Researcher: A tryptophan in a loop is the most distinctive residue at this site on the target, a NUDIX domain-containing protein from Actinomycetes.

The target sequence is: MSEPSSSSEVTPVIRQRVGAYGVLTREYAGARQLLLTRISPWDYGAGMWTLPGGGIDHGEHPDDGVRREFEEETSLRVHPVRPAVVTSLHVTDYNRAGVLEDFQGIGIVYFVEAEPGQDLDDLQILEQDSSTDAVEWINIDALGKTDRVLTNVAKAALTLLTAAPSAMR

The starting minibinder is: MIKSARLEKKKDPYSDVEYYALIIEFEDGSKVVANINPKLGIAIIEYYSPDPDFPLIKREVIRFKPVEEE

This is the structural model for those sequences.
Amino acid sequence: MSEPSSSSEVTPVIRQRVGAYGVLTREYAGARQLLLTRISPWDYGAGMWTLPGGGIDHGEHPDDGVRREFEEETSLRVHPVRPAVVTSLHVTDYNRAGVLEDFQGIGIVYFVEAEPGQDLDDLQILEQDSSTDAVEWINIDALGKTDRVLTNVAKAALTLLTAAPSAMR
Amino acid sequence: MIKSARLEKKKDPYSDVEYYALIIEFEDGSKVVANINPKLGIAIIEYYSPDPDFPLIKREVIRFKPVEEE
Repeated sequence: MSEPSSSSEVTPVIRQRVGAYGVLTREYAGARQLLLTRISPWDYGAGMWTLPGGGIDHGEHPDDGVRREFEEETSLRVHPVRPAVVTSLHVTDYNRAGVLEDFQGIGIVYFVEAEPGQDLDDLQILEQDSSTDAVEWINIDALGKTDRVLTNVAKAALTLLTAAPSAMR
Repeated sequence: MIKSARLEKKKDPYSDVEYYALIIEFEDGSKVVANINPKLGIAIIEYYSPDPDFPLIKREVIRFKPVEEE
């Protein structure tokens, strides 16, 4: 056993991120659908499905952040209707560079509506060097029955969309 | 069968820490990426399937004796 005496004392780098995400639904062919995006193979969470959205820029209001990120990832112009839920993910792990990160991601999840005059089937990822590699309308009923792995914000959206709606009618 | 192998120098955009990515692509479309930081003695090994719906299938953290300081 030759481990150096102090190797276990690595201090994590503290990192915090606030993201804004949009829940956009529609009725199509008798089914309720949710718009989701897939995380690029080059990023953490590769292959997972998430809500359109992402990190808020410094000084940017989350309302504006969700509009910007949604358009960058889907080509759709939307506006926030109301906040739905705030999520928190706290993970300590090594990043690809071997740096130990003590990471907290705070997600502000909005219900959004598409601005009129858009073809909701004309989806394009506009962001250069995007962390998103797919965008797709997915039947909400199918999400519980598929092998798609969802991020925490997408799971939160699904919970909201499938919760007992008695107080919200 | 290995289709290609390449070594790329990378930098973490948040910390400016440099590391190497050894990228091995197989003929069936699967891929292994070893992200190696010799100074820290840590490698992050990522295993990718050819299935676009399930690209990252496994991630491992490997510790080893740090390799030479300049």

How does it sit?

Modeller: Its strands lie against the target's Tyr94 to Val99, while its loops reach target Arg15, Arg38 and Asp147. Every structure and binding effect here is a computed estimate, and none is measured. Each candidate carries swaps in the binder and is compared with the incumbent, the best design so far.

Researcher: Take p.Ile44Phe with p.Arg63Ala. Ile44 rests against target Arg96, and Arg63 lies on target Tyr94 and hydrogen-bonds to it. Would this candidate bind weaker than the start, or stronger?

Modeller: Much weaker, most likely. No reliable binding arrangement emerges. Phenylalanine may crowd the interface, and alanine cannot replace arginine's hydrogen bond, but their effects are inseparable.

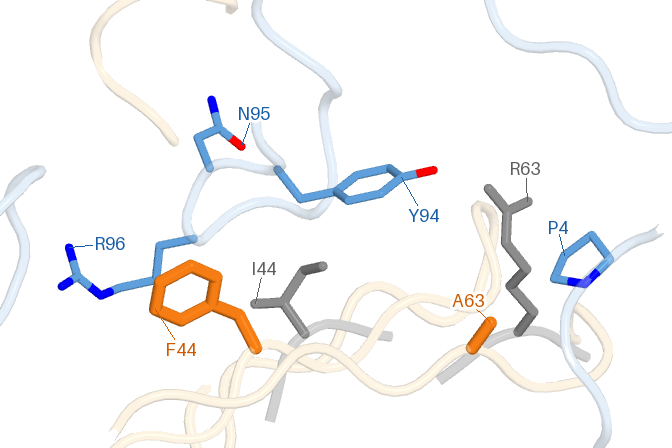
The p.Ile44Phe and p.Arg63Ala swaps near target Tyr94 and Arg96, with old side chains gray, new ones orange and target residues blue. Throughout, dashed lines are the polar contacts of just the one model drawn; the discussion ignores those that don't recur across predictions.

Researcher: Consider p.Ile23Leu with p.Pro55Lys. Ile23 has no consistent target contact, and Pro55 touches target Gly47. Is binding enhanced?

Modeller: Yes, it is predicted to be, and this becomes the incumbent. The binder shifts. Leu23 meets target Pro41 and Trp42, while Lys55 lies along target Asp147 and Val149, hydrogen-bonding to the Asp147 backbone. Binder Arg6 and Glu8 also reach Trp42. Covering that large ring plausibly outweighs the hydrogen bonds lost to target Arg15 and Asn95, though neither swap earns sole credit.

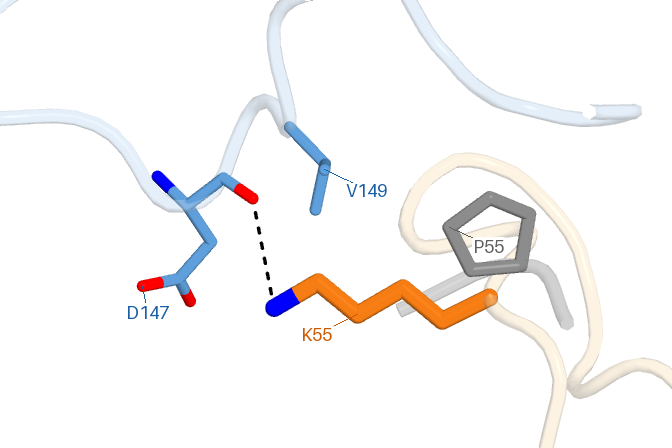
The p.Pro55Lys swap beside target Asp147 and Val149, with the old binder laid onto the new pose.

Researcher: Now p.Glu8Leu with p.Lys55Pro. Glu8 touches target Trp42 near the like-charged Asp129, and Lys55 has those Asp147 and Val149 contacts. Is binding gained or reduced?

Modeller: Greatly reduced, by prediction, with no trustworthy placement of the binder. Losing lysine's reach may matter, but leucine could also be responsible.

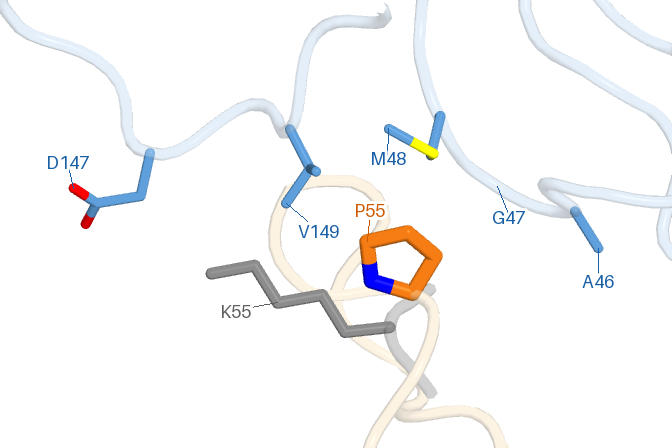
The p.Lys55Pro swap near target Gly47, Asp147 and Val149.

Researcher: What about p.Leu23Lys with p.Tyr48Phe? Leu23 covers target Pro41 and Trp42, and Tyr48 touches target Ala46. Weaker or stronger?

Modeller: Weaker, the prediction says. Lys23 keeps only Trp42, which binder Arg6 and Glu8 leave, while Phe48 touches Pro41 and Ala46. A charge probably suits this nonpolar patch poorly, although the missing tyrosine hydroxyl may contribute.

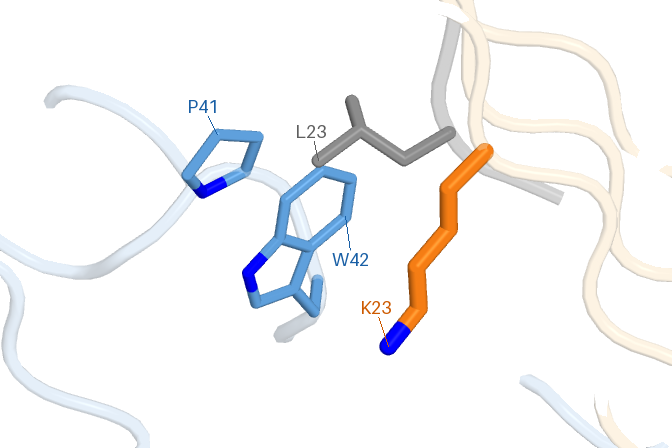
The p.Leu23Lys swap beside target Pro41 and Trp42.

Researcher: Take p.Glu8Arg alone. Glu8 sits on target Trp42, close to Asp129. Does that enhance binding?

Modeller: Yes, computed binding improves, making this the incumbent. Arg8 stays on Trp42 and forms a salt bridge with Asp129, so repulsion apparently becomes attraction. Nearby, binder Lys10 gains a salt bridge to target Asp43 and a hydrogen bond to the Trp42 backbone.

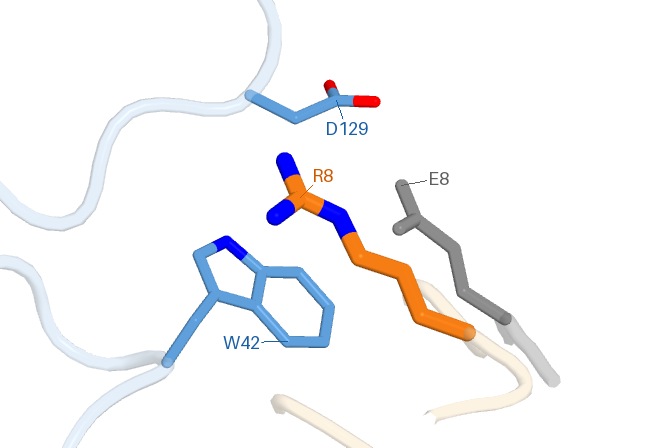
The p.Glu8Arg swap beside target Trp42 and Asp129.

Researcher: Next is p.Leu23Gln with p.Phe64Glu. Leu23 contacts target Pro41 and Trp42, while Phe64 has no stable partner on the target. Is binding gained or reduced?

Modeller: Sharply reduced, in the prediction. Gln23 loses Pro41, and binder Lys10 loses its bridge to target Asp43. Glutamine may be too polar here. Glu64 makes no lasting target contact, but could disturb the binder itself.

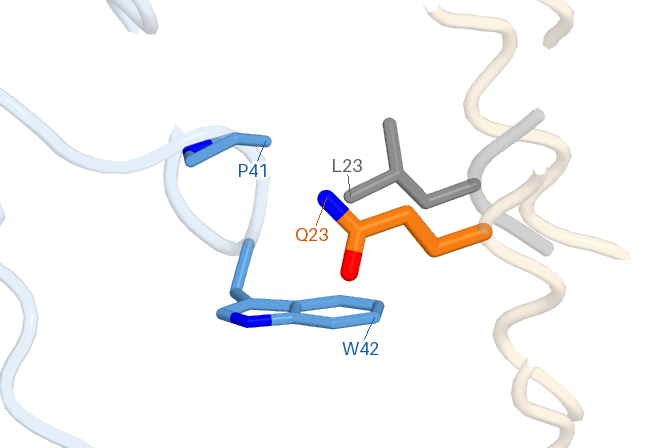
The p.Leu23Gln swap beside target Pro41 and Trp42.

Researcher: Consider p.Ile44Leu with p.Arg59Tyr. Ile44 now leans on target Tyr94. Arg59 pairs with target Asp93 and hydrogen-bonds to the Tyr94 backbone. Weaker or stronger?

Modeller: Weaker, most likely. Leu44 keeps Tyr94, but Tyr59 only grazes it and makes neither polar interaction. That loss is the likelier cause, though the swaps come together.

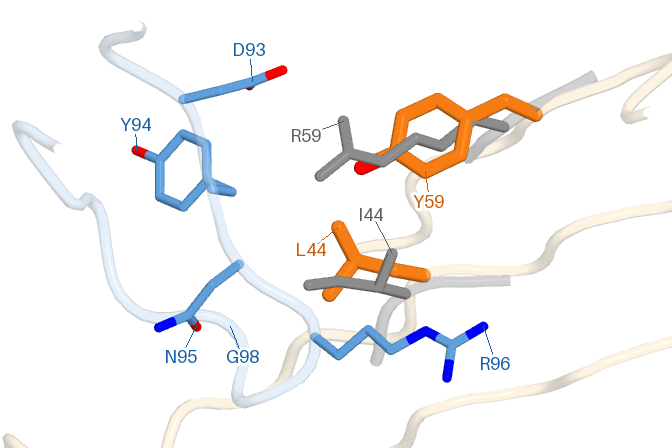
The p.Ile44Leu and p.Arg59Tyr swaps near target Asp93, Tyr94 and Arg96.

Researcher: In p.Tyr14Leu, the loop tyrosine being replaced lies against target Arg15 and Phe103. Is binding enhanced?

Modeller: No, it is predicted to be essentially unaltered, so the incumbent stays. Leu14 retains Arg15 and loses Phe103, suggesting that the contact between the rings adds little.

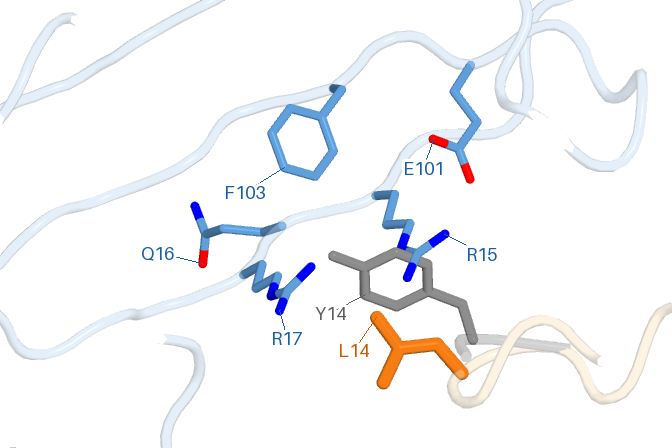
The p.Tyr14Leu swap near target Arg15 and Phe103.

Researcher: Now p.Phe54Lys with p.Lys55Pro. Phe54 nestles among target Arg38, Pro41, Ala46 and Gly47, and Lys55 touches target Asp147 and Val149. Gained or reduced?

Modeller: Predicted binding is heavily reduced. Lys54 leaves that pocket to pair with Asp147, and Pro55 touches Gly47 and Val149. Binder Asp51 loses its salt bridge to Arg38. The new charge pair seems a poor trade for a filled pocket.

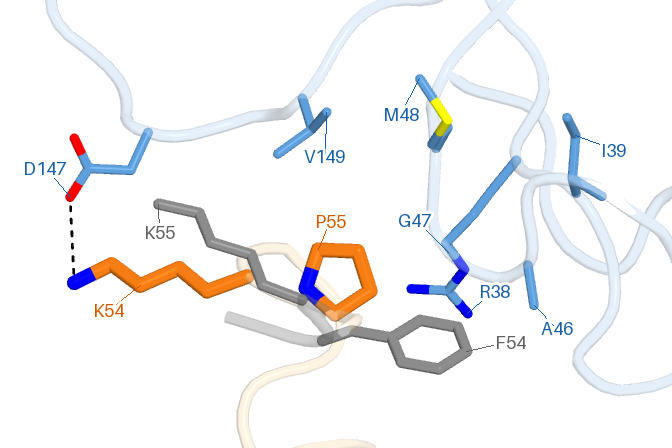
The p.Phe54Lys and p.Lys55Pro swaps near target Arg38, Gly47, Asp147 and Val149.

Researcher: With p.Arg8Val, we replace the arginine that lies on target Trp42 and bridges to Asp129. Would binding be weaker or stronger?

Modeller: Weaker, as modelled. Val8 still touches Trp42 but misses Asp129, and binder Lys10 loses its polar links to that tryptophan loop. Nonpolar contact alone seems less useful here than a long, positive side chain.

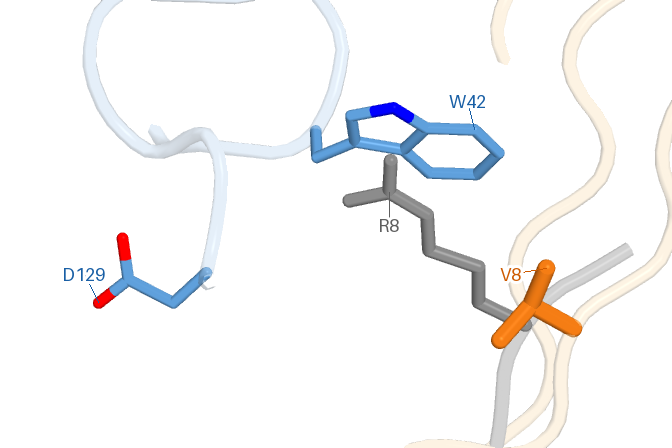
The p.Arg8Val swap beside target Trp42 and Asp129.

Researcher: Take p.Phe54Lys by itself, removing the ring from target Arg38, Pro41, Ala46 and Gly47. Is binding enhanced?

Modeller: No, it is predicted to be greatly diminished, even without the proline swap. Lys54 bridges to target Asp133 but sits against the positive Arg38, which again loses binder Asp51. Lost packing and charge repulsion probably both count.

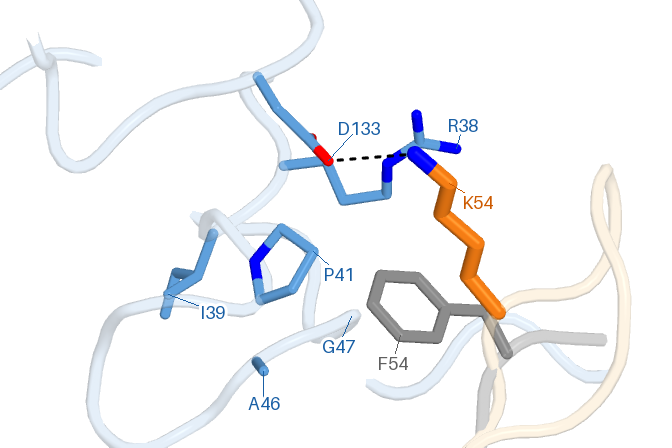
The p.Phe54Lys swap near target Arg38, Pro41 and Asp133.

Researcher: And p.Tyr14Ala, trimming the side chain that touches target Arg15 and Phe103? Gained or reduced?

Modeller: Neither; computed binding is about the same, and the incumbent remains. Ala14 still touches Arg15. Together with the leucine result, this suggests size matters little here.

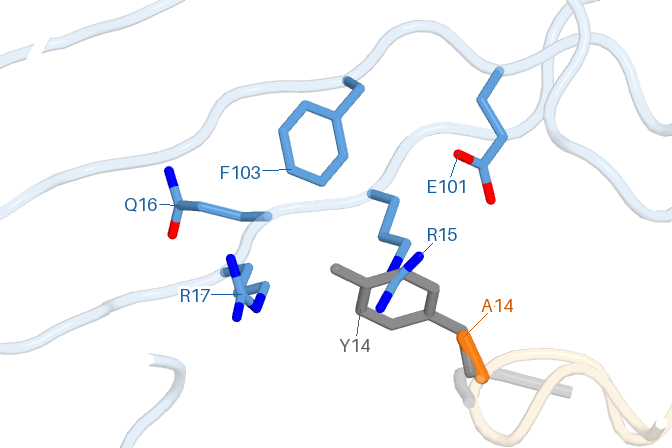
The p.Tyr14Ala swap near target Arg15 and Phe103.

Researcher: Consider p.Arg8Val with p.Phe54Arg. Arg8 engages target Trp42 and Asp129, and Phe54 fills the pocket beside target Arg38. Weaker or stronger?

Modeller: Far weaker, most likely. Val8 keeps only Trp42. Arg54 touches target Pro41 and Gly47 and pairs with Asp133, yet presses its charge against Arg38. Valine alone costs less, so Arg54 probably adds to the damage.

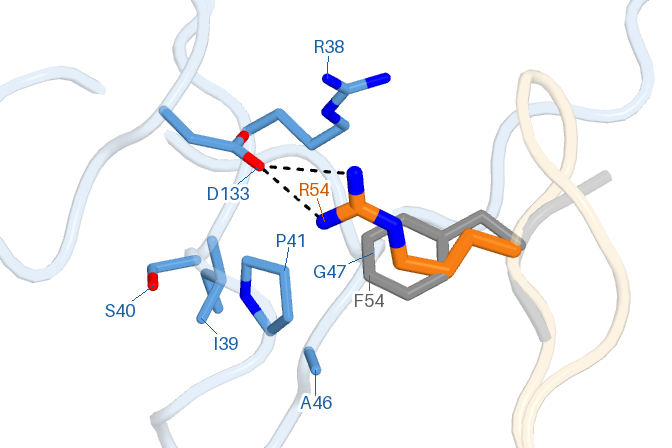
The p.Phe54Arg swap near target Arg38, Pro41, Gly47 and Asp133.

Researcher: Then p.Phe54Ala, which takes the ring away from target Arg38, Pro41, Ala46 and Gly47 without adding charge. Is binding enhanced?

Modeller: No, diminished in the prediction, though less than with lysine. Ala54 reaches only Gly47. I infer that emptying the pocket is costly and that a positive charge adds another penalty.

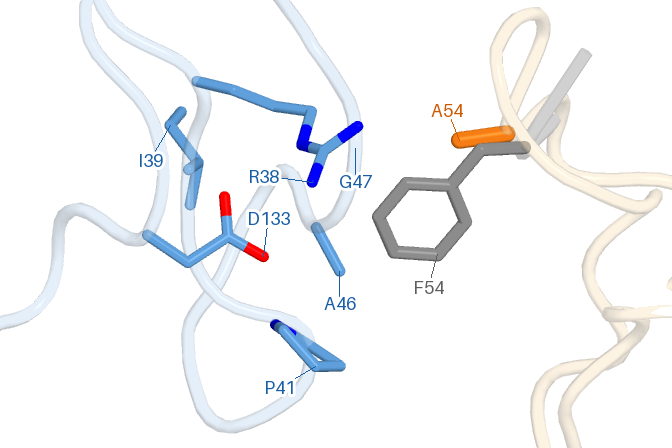
The p.Phe54Ala swap near target Arg38, Pro41, Ala46 and Gly47.

Researcher: Now p.Leu23Ala with p.Lys65Glu. Leu23 spans target Pro41 and Trp42, and Lys65 makes no persistent target contact. Gained or reduced?

Modeller: Markedly reduced, according to the prediction. Ala23 keeps Trp42 but loses Pro41, as lysine and glutamine do, suggesting that leucine's fit matters. Glu65 finds no steady partner, so the contacts cannot explain any share it has in the loss.

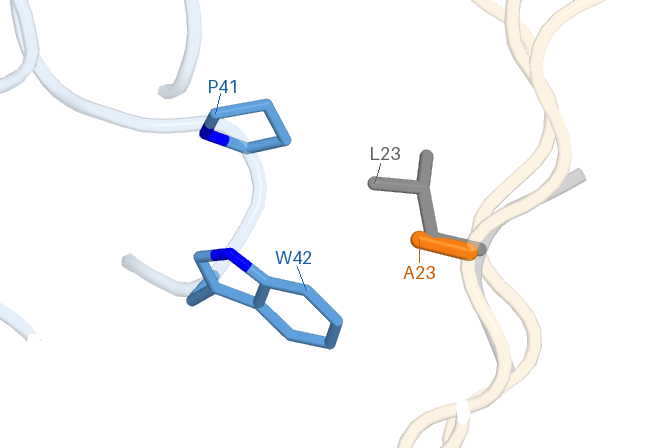
The p.Leu23Ala swap beside target Pro41 and Trp42.

Researcher: Take p.Asn35Ser with p.Asp53Ser. Asn35 rests on target Arg96, and Asp53 lies near the like-charged target Asp147. Weaker or stronger?

Modeller: Stronger, most likely, and this becomes the incumbent. Ser35 keeps Arg96, Ser53 just brushes Asp147, and binder Asp12 gains a salt bridge to target Arg15. Relief of repulsion is a plausible reason, but neither serine is tested alone.

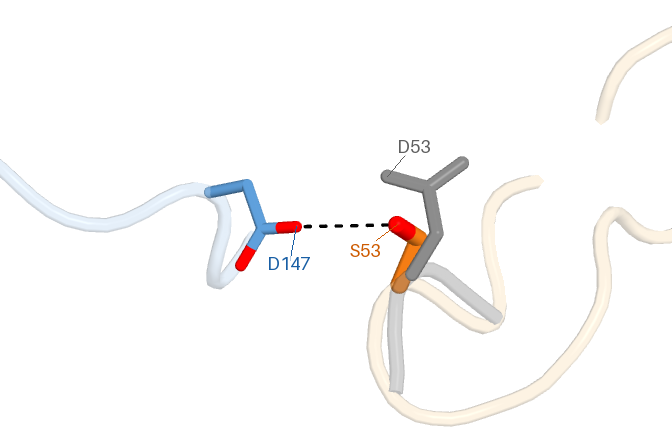
The p.Asp53Ser swap beside target Asp147.

Researcher: Consider p.Arg6Tyr with p.Ile44Asn. Arg6 lies on target Trp42, and Ile44 contacts target Tyr94 and Arg96. Is binding enhanced?

Modeller: No, it is expected to be diminished. Tyr6 keeps Trp42, but Asn44 only skims target Tyr94, Asn95 and Arg96. Binder Tyr48 loses its hydrogen bond to Arg96, and Lys10 its bridge to target Asp43. Looser packing may be responsible, though either swap could contribute.

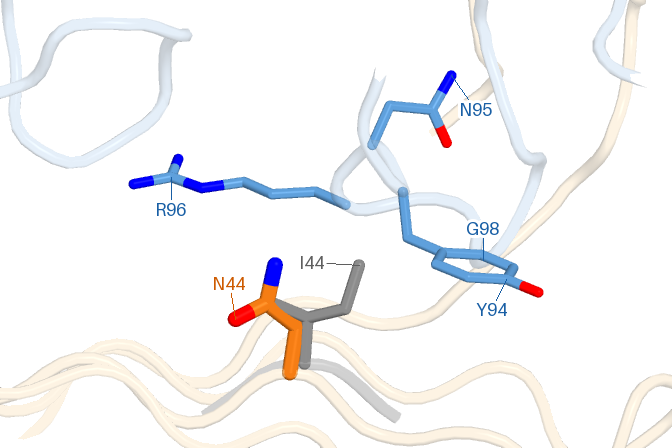
The p.Ile44Asn swap near target Tyr94, Asn95 and Arg96.

Researcher: Which design is best overall?

Modeller: The one carrying p.Glu8Arg, p.Ile23Leu, p.Asn35Ser, p.Asp53Ser and p.Pro55Lys. It is predicted to bind far better than the start, with a confidently modelled interface.

Its sequence is: MIKSARLRKKKDPYSDVEYYALLIEFEDGSKVVASINPKLGIAIIEYYSPDPSFKLIKREVIRFKPVEEE

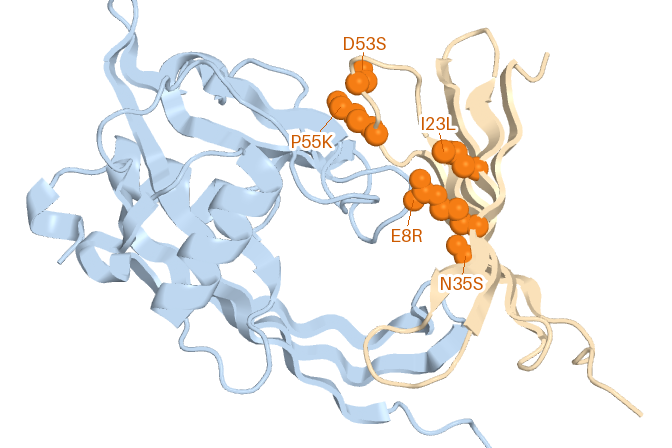
The final complex, with the target pale blue, the binder pale orange and side chains that differ from the start as orange spheres.

Researcher: So what does this target want from a binder?

Modeller: The predictions favor nonpolar cover around the target's Pro41 and Trp42, supplied by binder Leu23 and by Phe54 in the neighboring pocket. They favor a long, positive side chain at binder position 8, near the target's acidic loops, although its Asp129 bridge is absent from the final model. Position 14 tolerates smaller residues.

Evidence from paired swaps is less direct. It supports binder Ile44 against target Tyr94 and Arg96, Arg59 pairing with target Asp93, Arg63 on Tyr94, Lys55 by target Val149, and small neutral residues at 35 and 53.

The predictions argue against shrinking Phe54 or making it positive beside target Arg38, putting polar or tiny residues at binder position 23, and placing acids near target Asp129 or Asp147. A new salt bridge does not appear to repay the loss of a well-fitted ring.